# Side-chain replacements in a minibinder against a YbgC/FadM thioesterase

Our target was an acyl-CoA thioesterase of the YbgC/FadM family, from Bacteroidota.

Target sequence: MLIAETLCNVRFSDVDSMGIVWHGNYVRYFEDGREDFGRKYGLTYLDFYHKGIFIPIVKVTCDYKKPLLYGDIARITTKFVNCESAKISYEYIIYNNKTNEIAATGSSLQVFLDINRELLLSVPAFFIDWKRENGLF

Starting minibinder, 94 residues: SEFDPSGGERHSYTEPKTVDGRRVTVLYEAYSDDPNMEARLRRNADRLMSVEQIRAALEALDLLLPDKRVASAIVPLPDSAGREVAVRVRVILN

Predicted structure:
């Protein structure tokens, strides 16, 4: 099971007129977690780009639980969801780092495009090798 | 890349299919010196791209921006001599 943990400060500019983190910024926190995951395990956007592969997000889900406030620290857990299809799937949990309560949960889905922007249904060789190296097959 | 156009003569086979009421064109393409490769593509079409795989392709295409109408896969197929040939299979929306 591959997991990364990321800490993000809730900035003043992250909150809305209600004094809570604007709902769209939770998706940005997911990106921070996904970027840290990629750096930790060698699965970054640039790793695919160097192989001529683009990995756009095509779906994101977010369930909002308890709000985060200015000055809070968001602790993001990013979990890789292994599947056999030509997709990259992540699950996210955002905790308030101080209280340990769940602020949000979510998921994301990426697909593979080649250099010509065609959708790839074949799992790229780089990704197969990466899965094997990490015991995911 | 895994699909190499320098591997011989181009062979192709194309067929229409309907999956869950949606019409698609499936194009099978390989570069090979095997003169029987087109017949082999035709004979193995359902193994190279199953109904389940087409359904998955349609679902994936529905998640993308409207201008994406082609999904592709690279699938191995032995030639007449048993040598592995990479087949590019494209699912093309009408």
């Amino acid at each position: 099971m591959l997991i990364a943990e990321t800490l993000c400060n809730v900035r003043f500019s992250d909150v809305d007129s209600m004094g809570i983190v604007w709902h769209g910024n939770y998706v940005r926190y997911f990106e921070d977690g996904r970027e840290d995951f990629g750096r930790k395990y060698g699965l970054t956007y640039l790793d695919f780009y160097h192989k001529g592969i683009f990995i756009p997000i095509v779906k994101v889900t977010c369930d909002y639980k308890k709000p985060l406030l200015y000055g809070d620290i968001a602790r993001i857990t990013t979990k890789f969801v292994n599947c056999e299809s030509a997709k990259i799937s992540y699950e996210y949990i955002i905790y308030n780092n101080k209280t340990n309560e769940i602020a949000a949960t979510g998921s994301s889905l990426q697909v593979f495009l080649d250099i010509n922007r065609e959708l790839l249904l074949s799992v790229p060789a780089f990704f197969i090798d990466w899965k094997r190296e990490n015991g995911l097959f | 890349s895994e699909f190499d156009p320098s591997g011989g003569e181009r062979h192709s086979y194309t067929e229409p299919k309907t999956v869950d009421g949606r019409r698609v064109t499936v194009l099978y393409e390989a570069y090979s010196d095997d003169p029987n490769m087109e017949a082999r593509l035709r004979r193995n079409a359902d193994r190279l791209m199953s109904v389940e795989q087409i359904r998955a392709a349609l679902e994936a295409l529905d998640l993308l921006l409207p201008d994406k109408r082609v999904a592709s896969a690279i699938v191995p197929l032995p030639d007449s001599a048993g040598r592995e040939v990479a087949v590019r299979v494209r699912v093309i929306l009408n």

The site on the target comprised Val58, in a strand, and the loop residues Pro56, Val111, Leu113 and Arg117 through Ser122. All structures and outcomes here were computed, and none was measured experimentally. Each variant was made from, and compared with, the best design up to that point, which we will call the parent sequence.

## p.Ala57Arg and p.Ile74Ser

The complex carrying p.Ala57Arg and p.Ile74Ser was predicted to be far weaker than that of the parent sequence. Binder Ala57, in helix 2, had rested against target Leu121, while the backbone of binder Ile74, in strand 3, hydrogen-bonded to target Ser122. The variant could not be placed reliably on the target. A bulky, charged arginine may have suited that leucine poorly, but this pair alone could not assign blame.

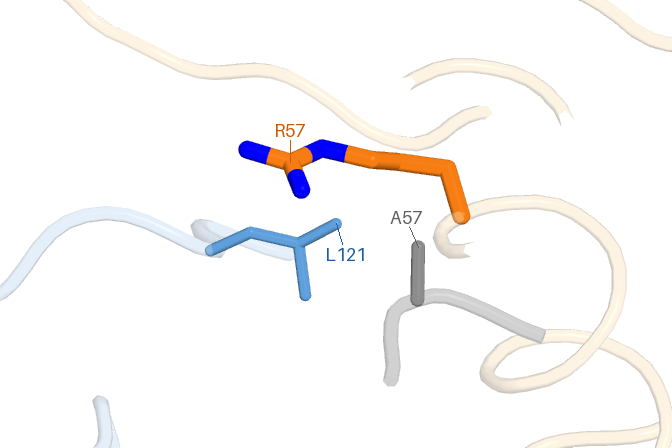
Binder p.Ala57Arg is shown near target Leu121, with the old side chain gray, the new one orange and the target blue. Only one of the repeated predictions is pictured each time, with dashes for its possible hydrogen bonds; only those that persist from model to model count as bonds in the text.

## p.Lys68Arg

When p.Lys68Arg was evaluated for its effect on binding, the prediction was neutral. Lys68, in a binder loop, had lain against target Arg117. Arginine likewise put one positive charge beside another, so the chemistry changed little, and lysine stayed.

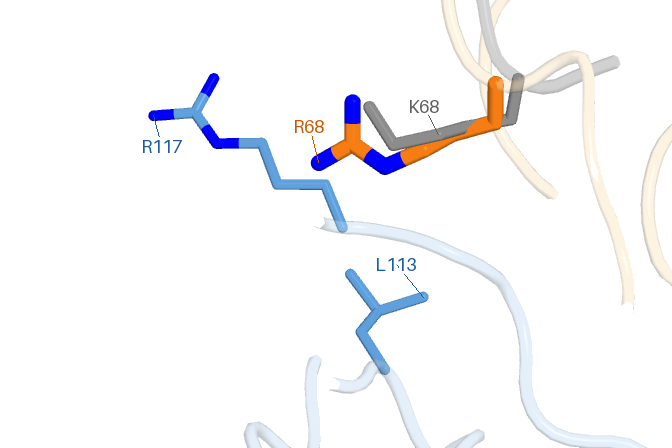
Binder p.Lys68Arg is shown with target Leu113 and Arg117.

## p.Lys68Val

With p.Lys68Val, predicted binding came out far stronger than for the parent sequence. Where lysine had met target Arg117, valine nestled against target Leu113, Glu118 and Leu119. The gain plausibly came from removing a repulsive charge while offering the leucines a nonpolar partner. This variant became the parent sequence.

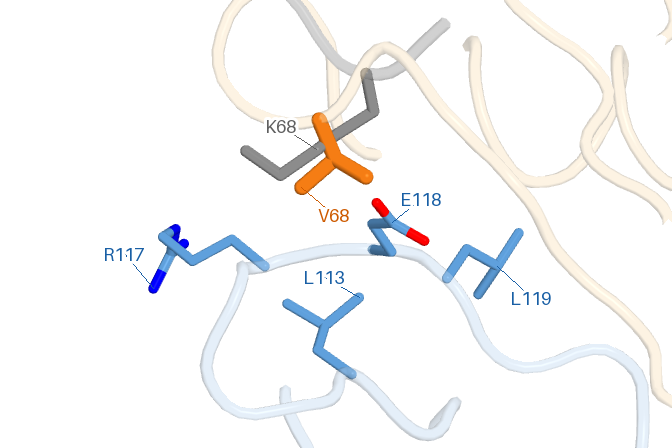
Binder p.Lys68Val is shown with target Leu113, Arg117, Glu118 and Leu119.

## p.Ser72Gln and p.Arg90His

Together, p.Ser72Gln and p.Arg90His were expected to be about neutral for binding. In binder strand 3, Gln72 kept serine's backbone hydrogen bonds to target Leu119 and Leu121, added hydrogen bonds to target Asp114 and Glu118, and touched target Leu120. In binder strand 4, His90 gave up arginine's salt bridge to target Glu118. Gains and losses may have cancelled, or each may have mattered little. Neither replacement was kept.

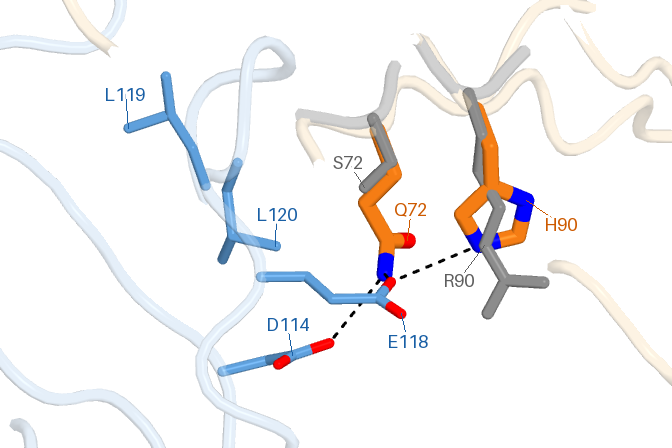
Binder p.Ser72Gln and p.Arg90His are shown with target Asp114, Glu118, Leu119 and Leu120.

## p.Ala60Leu

As a variant of the parent sequence, p.Ala60Leu was a stronger predicted binder. Ala60, in binder helix 2, had only grazed target Leu119, whereas leucine reached target Lys87, Val111 and Leu119. The longer side chain probably buried nonpolar surface that alanine left uncovered. It was carried forward.

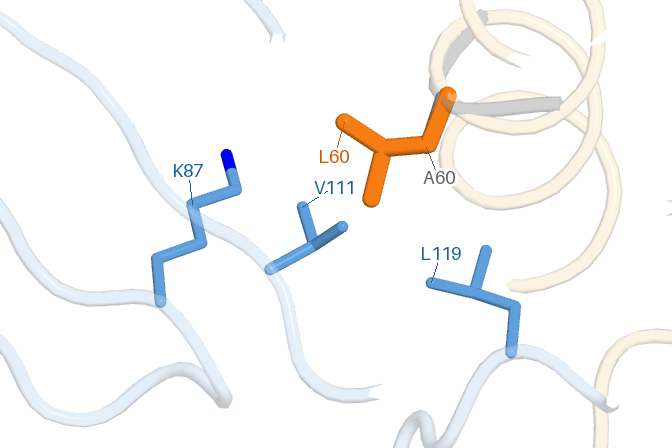
Binder p.Ala60Leu is shown with target Lys87, Val111 and Leu119.

## p.Leu63Ile and p.Leu65Pro

The complex with p.Leu63Ile and p.Leu65Pro was modelled as tighter than that of the parent sequence. Ile63, in binder helix 2, met target Val58 as leucine had. In the following binder loop, Pro65 brushed target Arg117, where Leu65 had lacked a steady partner.

Their neighbours shifted too. Binder Leu64 gained target Pro56, and binder Asp67 gained target Arg117, while binder Leu60 lost target Lys87, and binder Val68 lost target Glu118 and Leu119. Proline restricts the backbone and may have settled the loop, although neither replacement was tested alone. Both entered the parent sequence.

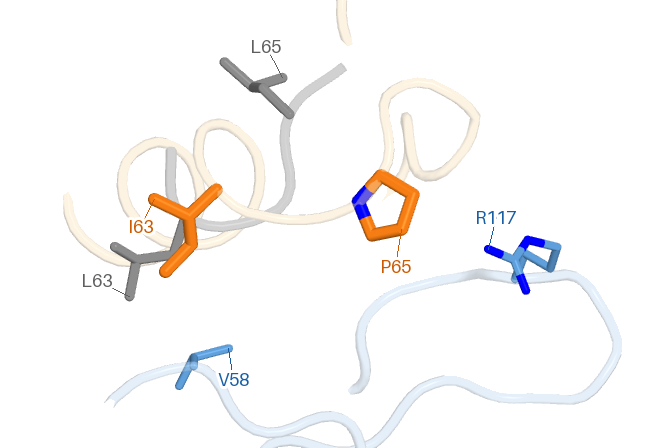
Binder p.Leu63Ile and p.Leu65Pro are shown with target Val58 and Arg117.

## p.Val70Arg

For p.Val70Arg, the computed verdict on binding was neutral. Val70, in binder strand 3, had leaned on target Glu118 and paired its backbone with target Leu119. Arginine kept those contacts and added a salt bridge to that glutamate, which binder Ser72 now also engaged. Such polar contacts compete with water, which may explain the lack of gain. Valine stayed.

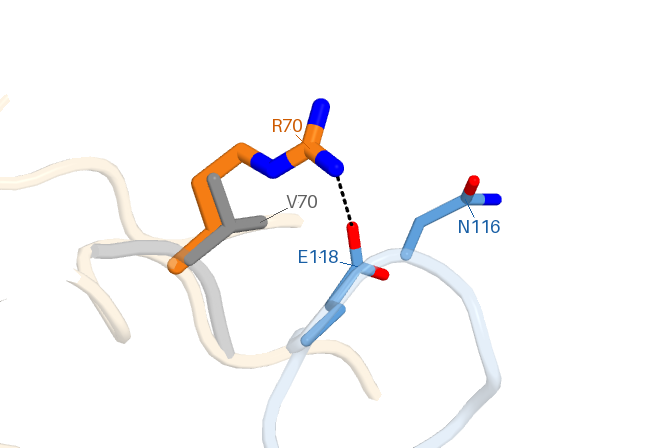
Binder p.Val70Arg is shown with target Asn116 and Glu118.

## p.Ala73Lys

With p.Ala73Lys, modelled binding came out about equal to that of the parent sequence. By this stage Ala73, in binder strand 3, only skimmed target Leu121 and Ser122. Lysine lay against that leucine, and binder Ser72 gained a hydrogen bond to target Glu118. There was apparently room for a flexible side chain but little reward, and it was not adopted.

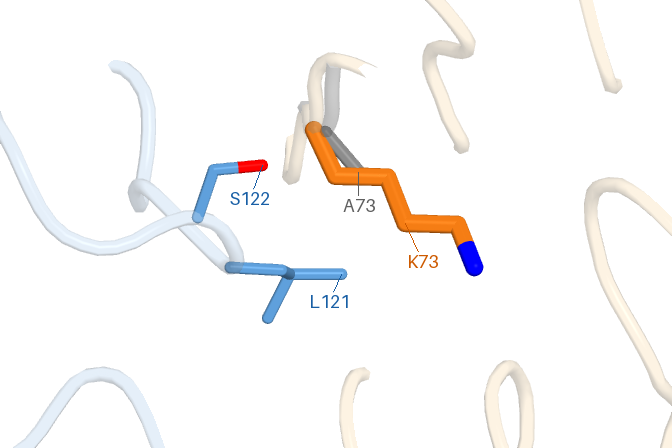
Binder p.Ala73Lys is shown with target Leu121 and Ser122.

## p.Leu64Val

Relative to the parent sequence, p.Leu64Val was predicted to be detrimental to binding. From its loop, binder Leu64 had pressed against target Pro56, Val111 and Leu119. Valine scarcely reached target Val58, Val111 and Leu119, and binder Leu60 lost its contact with target Val111. Both side chains are hydrophobic, so reach seemed to be what mattered. Leucine was retained.

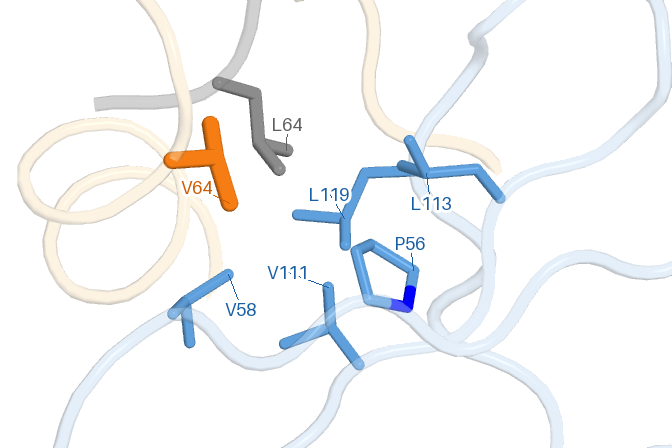
Binder p.Leu64Val is shown with target Pro56, Val58, Val111, Leu113 and Leu119.

## p.Val70Ser

The p.Val70Ser variant was expected to be about as effective a binder as the parent sequence. Serine preserved the contact with target Glu118 and the backbone bond to target Leu119, and both it and binder Ser72 hydrogen-bonded to the glutamate. With valine, arginine and serine faring alike, this position appeared to work mainly through its backbone. The parent sequence stood.

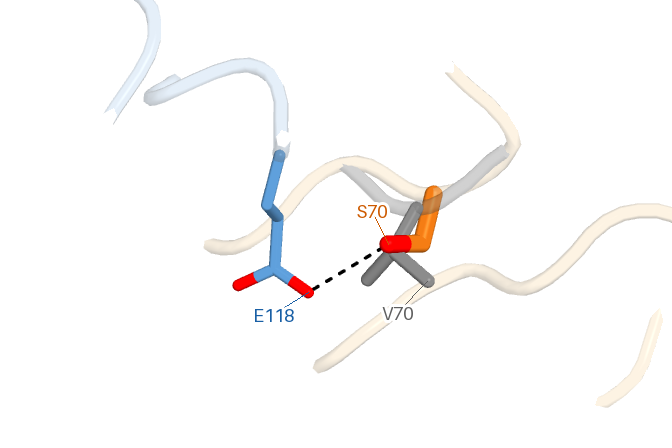
Binder p.Val70Ser is shown with target Glu118.

## p.Ala57Met

The complex between the target and the p.Ala57Met variant was predicted to be less tight than that of the parent sequence. Methionine sat against target Leu121 just as alanine had, so the contacts did not explain the loss. Limited room at binder position 57 would fit both this result and the earlier arginine variant. Alanine stayed.

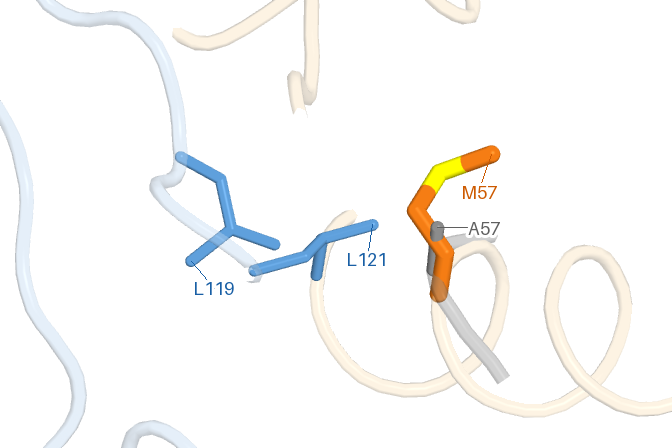
Binder p.Ala57Met is shown with target Leu119 and Leu121.

## p.Leu61Asn and p.Ala73Thr

When p.Leu61Asn and p.Ala73Thr were evaluated together, the prediction was strongly unfavorable. Leu61, in binder helix 2, had covered target Leu119, but asparagine found no lasting contact. Binder Thr73 turned alanine's light touch on target Ser122 into a hydrogen bond, while binder Ile74 lost its backbone bond to that serine and binder Leu64 left target Pro56. Losing a hydrophobic partner for target Leu119 was a plausible cause, though threonine may have contributed. Both were discarded.

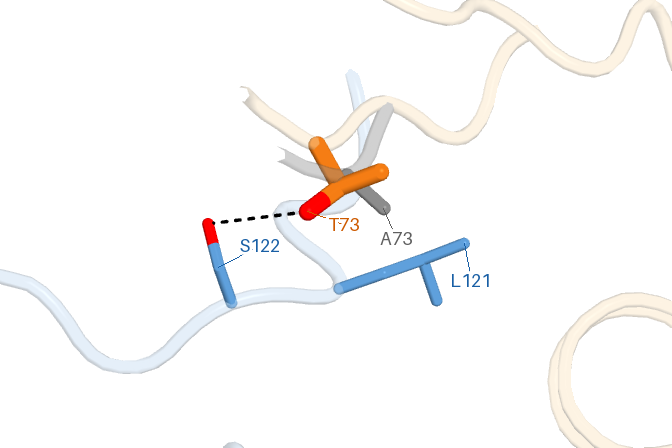
Binder p.Ala73Thr is shown with target Leu121 and Ser122.

## p.Asp67Ser and p.Val70Phe

With p.Asp67Ser and p.Val70Phe, computed binding came out weaker than for the parent sequence. Asp67, in the binder loop, had formed a salt bridge with target Arg117, which serine hardly touched. Binder Phe70 kept valine's contacts. Elsewhere, binder Ser72 gained a hydrogen bond to target Glu118, and binder Leu64 lost target Pro56. The missing charge pair offered the simplest explanation, but a cost from phenylalanine could not be excluded. Neither went forward.

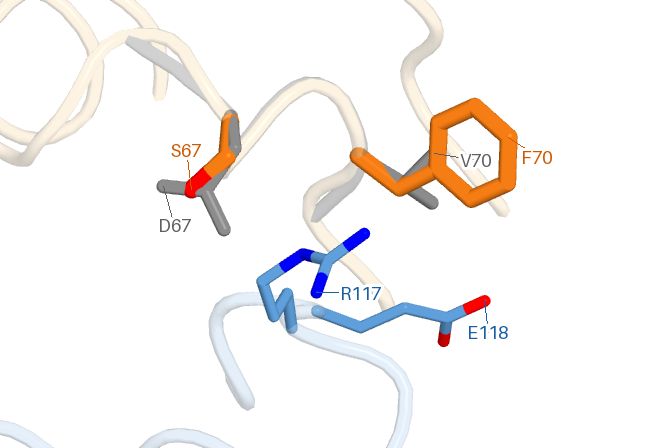
Binder p.Asp67Ser and p.Val70Phe are shown with target Arg117 and Glu118.

## p.Ser72Thr

The replacement p.Ser72Thr was predicted to be neutral relative to the parent sequence. Threonine maintained the backbone bonds to target Leu119 and Leu121 and added contact with target Leu120. Binder Leu64 lost target Pro56 here too, suggesting that this particular contact was dispensable. Serine was kept.

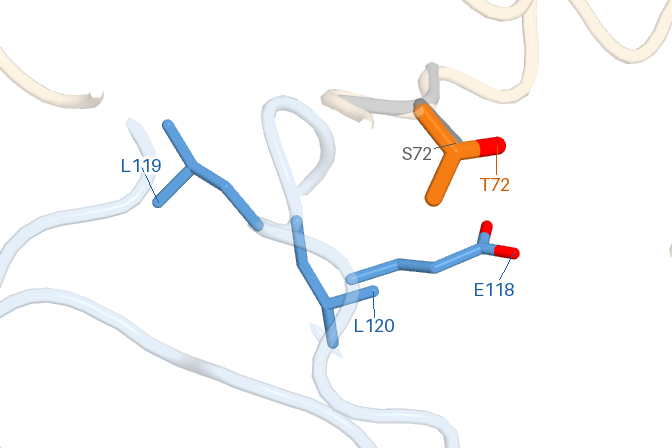
Binder p.Ser72Thr is shown with target Glu118, Leu119 and Leu120.

## p.Asp67Ala and p.Val68Arg

The variant with p.Asp67Ala and p.Val68Arg was a far weaker predicted binder than the parent sequence. Binder Ala67 lost the salt bridge to target Arg117. Binder Val68 had lain against target Leu113 and Arg117, and its replacement left the leucine and brought positive charge up to the arginine. Together they probably turned attraction into repulsion, and both were dropped.

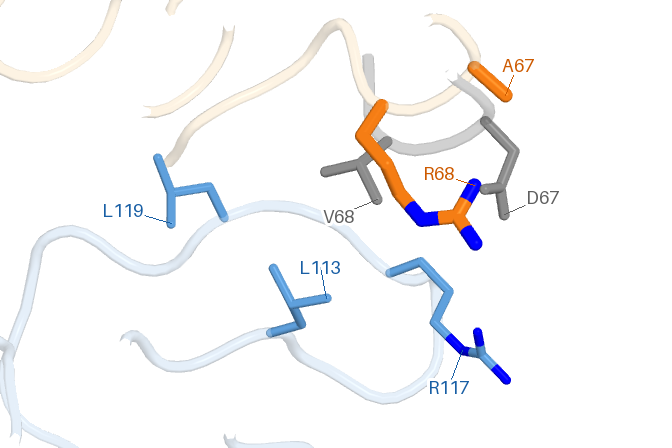
Binder p.Asp67Ala and p.Val68Arg are shown with target Leu113, Arg117 and Leu119.

## p.Val70Glu and p.Ala71Trp

The complex bearing p.Val70Glu and p.Ala71Trp was computed to be far weaker than that of the parent sequence. In binder strand 3, Val70 had adjoined target Glu118, and Ala71 had tucked against target Leu119 and Leu121. No trustworthy arrangement emerged for the variant. Tryptophan may have been too large, or the new glutamate may have repelled the target's, and the pair was set aside.

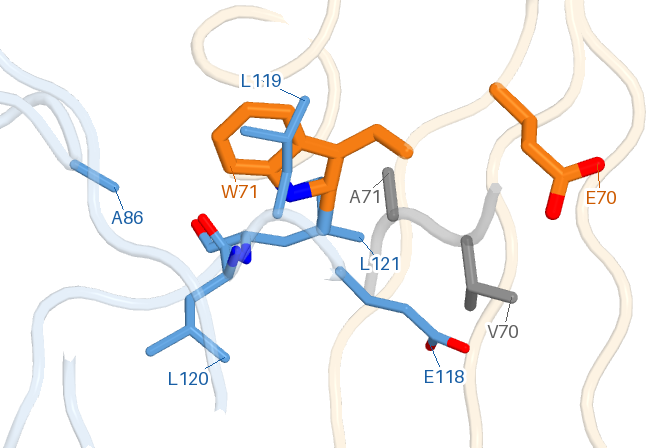
Binder p.Val70Glu and p.Ala71Trp are shown with target Ala86 and Glu118 through Leu121.

## p.Ser72Lys and p.Arg90Lys

For p.Ser72Lys with p.Arg90Lys, the predicted effect on binding was neutral. Binder Lys72 kept the backbone pairing, added salt bridges to target Asp114 and Glu118, and lay along target Leu120. Binder Lys90 preserved arginine's salt bridge to target Glu118. Once again, extra charge pairs in this region seemed to buy little, and the parent sequence remained.

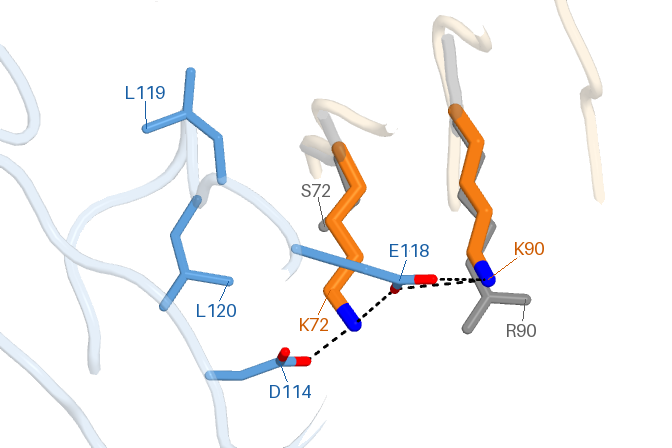
Binder p.Ser72Lys and p.Arg90Lys are shown with target Asp114, Glu118, Leu119 and Leu120.

## p.Val70Arg and p.Ile74Ser

With p.Val70Arg and p.Ile74Ser, expected binding roughly matched that of the parent sequence. Binder Arg70 and Ser72 again engaged target Glu118, and binder Leu64 lost target Pro56. Binder Ser74 retained isoleucine's backbone bond to target Ser122. Its tolerance here pointed to p.Ala57Arg as the likelier problem in the first variant, although the backgrounds differed. Neither replacement was adopted.

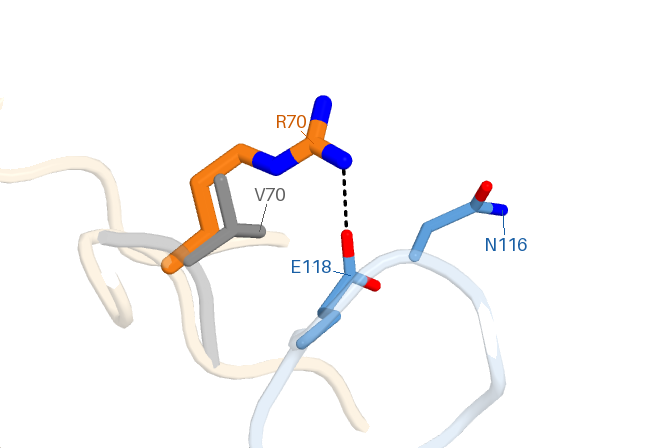
Binder p.Val70Arg is shown with target Asn116 and Glu118.

## p.Ser72Thr and p.Arg90Lys

Relative to the parent sequence, p.Ser72Thr with p.Arg90Lys was modelled as neutral for binding. Binder Thr72 held the backbone bonds to target Leu119 and Leu121, binder Lys90 held the salt bridge to target Glu118, and binder Leu60 gained target Val58. These conservative replacements apparently preserved the existing chemistry, and they were not carried forward.

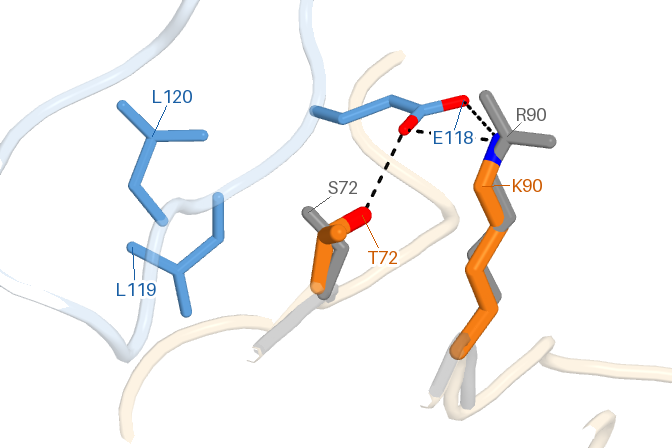
Binder p.Ser72Thr and p.Arg90Lys are shown with target Glu118, Leu119 and Leu120.

## The design with p.Ala60Leu, p.Leu63Ile, p.Leu65Pro and p.Lys68Val

The best design overall combined these four replacements. It was predicted to bind far better than the starting minibinder, with a confidently modelled interface.

Final sequence: SEFDPSGGERHSYTEPKTVDGRRVTVLYEAYSDDPNMEARLRRNADRLMSVEQIRAALELLDILPPDVRVASAIVPLPDSAGREVAVRVRVILN

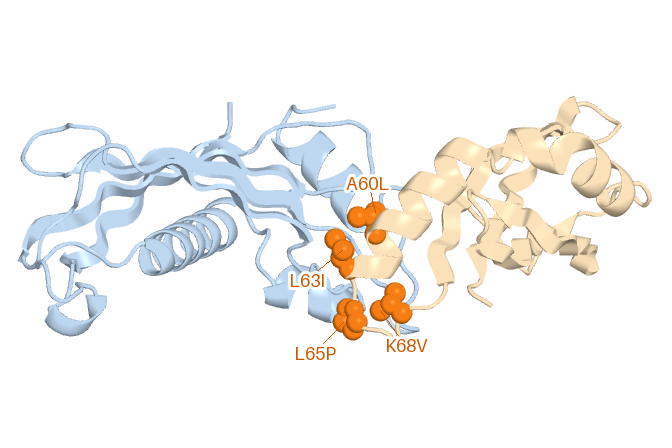
The whole final complex is shown with the target pale blue, the binder pale orange and side chains that differ from the start as orange spheres.

So what did this target want from a binder? The predictions favored hydrophobic cover for target Val58, Val111, Leu119 and Leu121, sized to the available space. On the binder, that meant leucines at 60, 61 and 64, with small alanines at 57 and 71. Isoleucine at 63 and proline at 65 were favored as a pair. Beside target Arg117, the preferred binder residues were an acidic Asp67 and an uncharged Val68, which also reached target Leu113.

Binder positions 70, 72 and 74 supplied backbone hydrogen bonds to target Leu119, Leu121 and Ser122, and each tolerated other side chains. Arginine or lysine at binder position 90 paired with target Glu118, but further polar contacts to target Asp114 or Glu118 brought no predicted gain.

The predictions argued against enlarging binder residue 57, shortening 60 or 64, or placing a positive charge at 68. Less directly, because the evidence came from paired replacements, they also disfavored a polar residue at 61, loss of the acid at 67, and an acid at 70 combined with bulk at 71.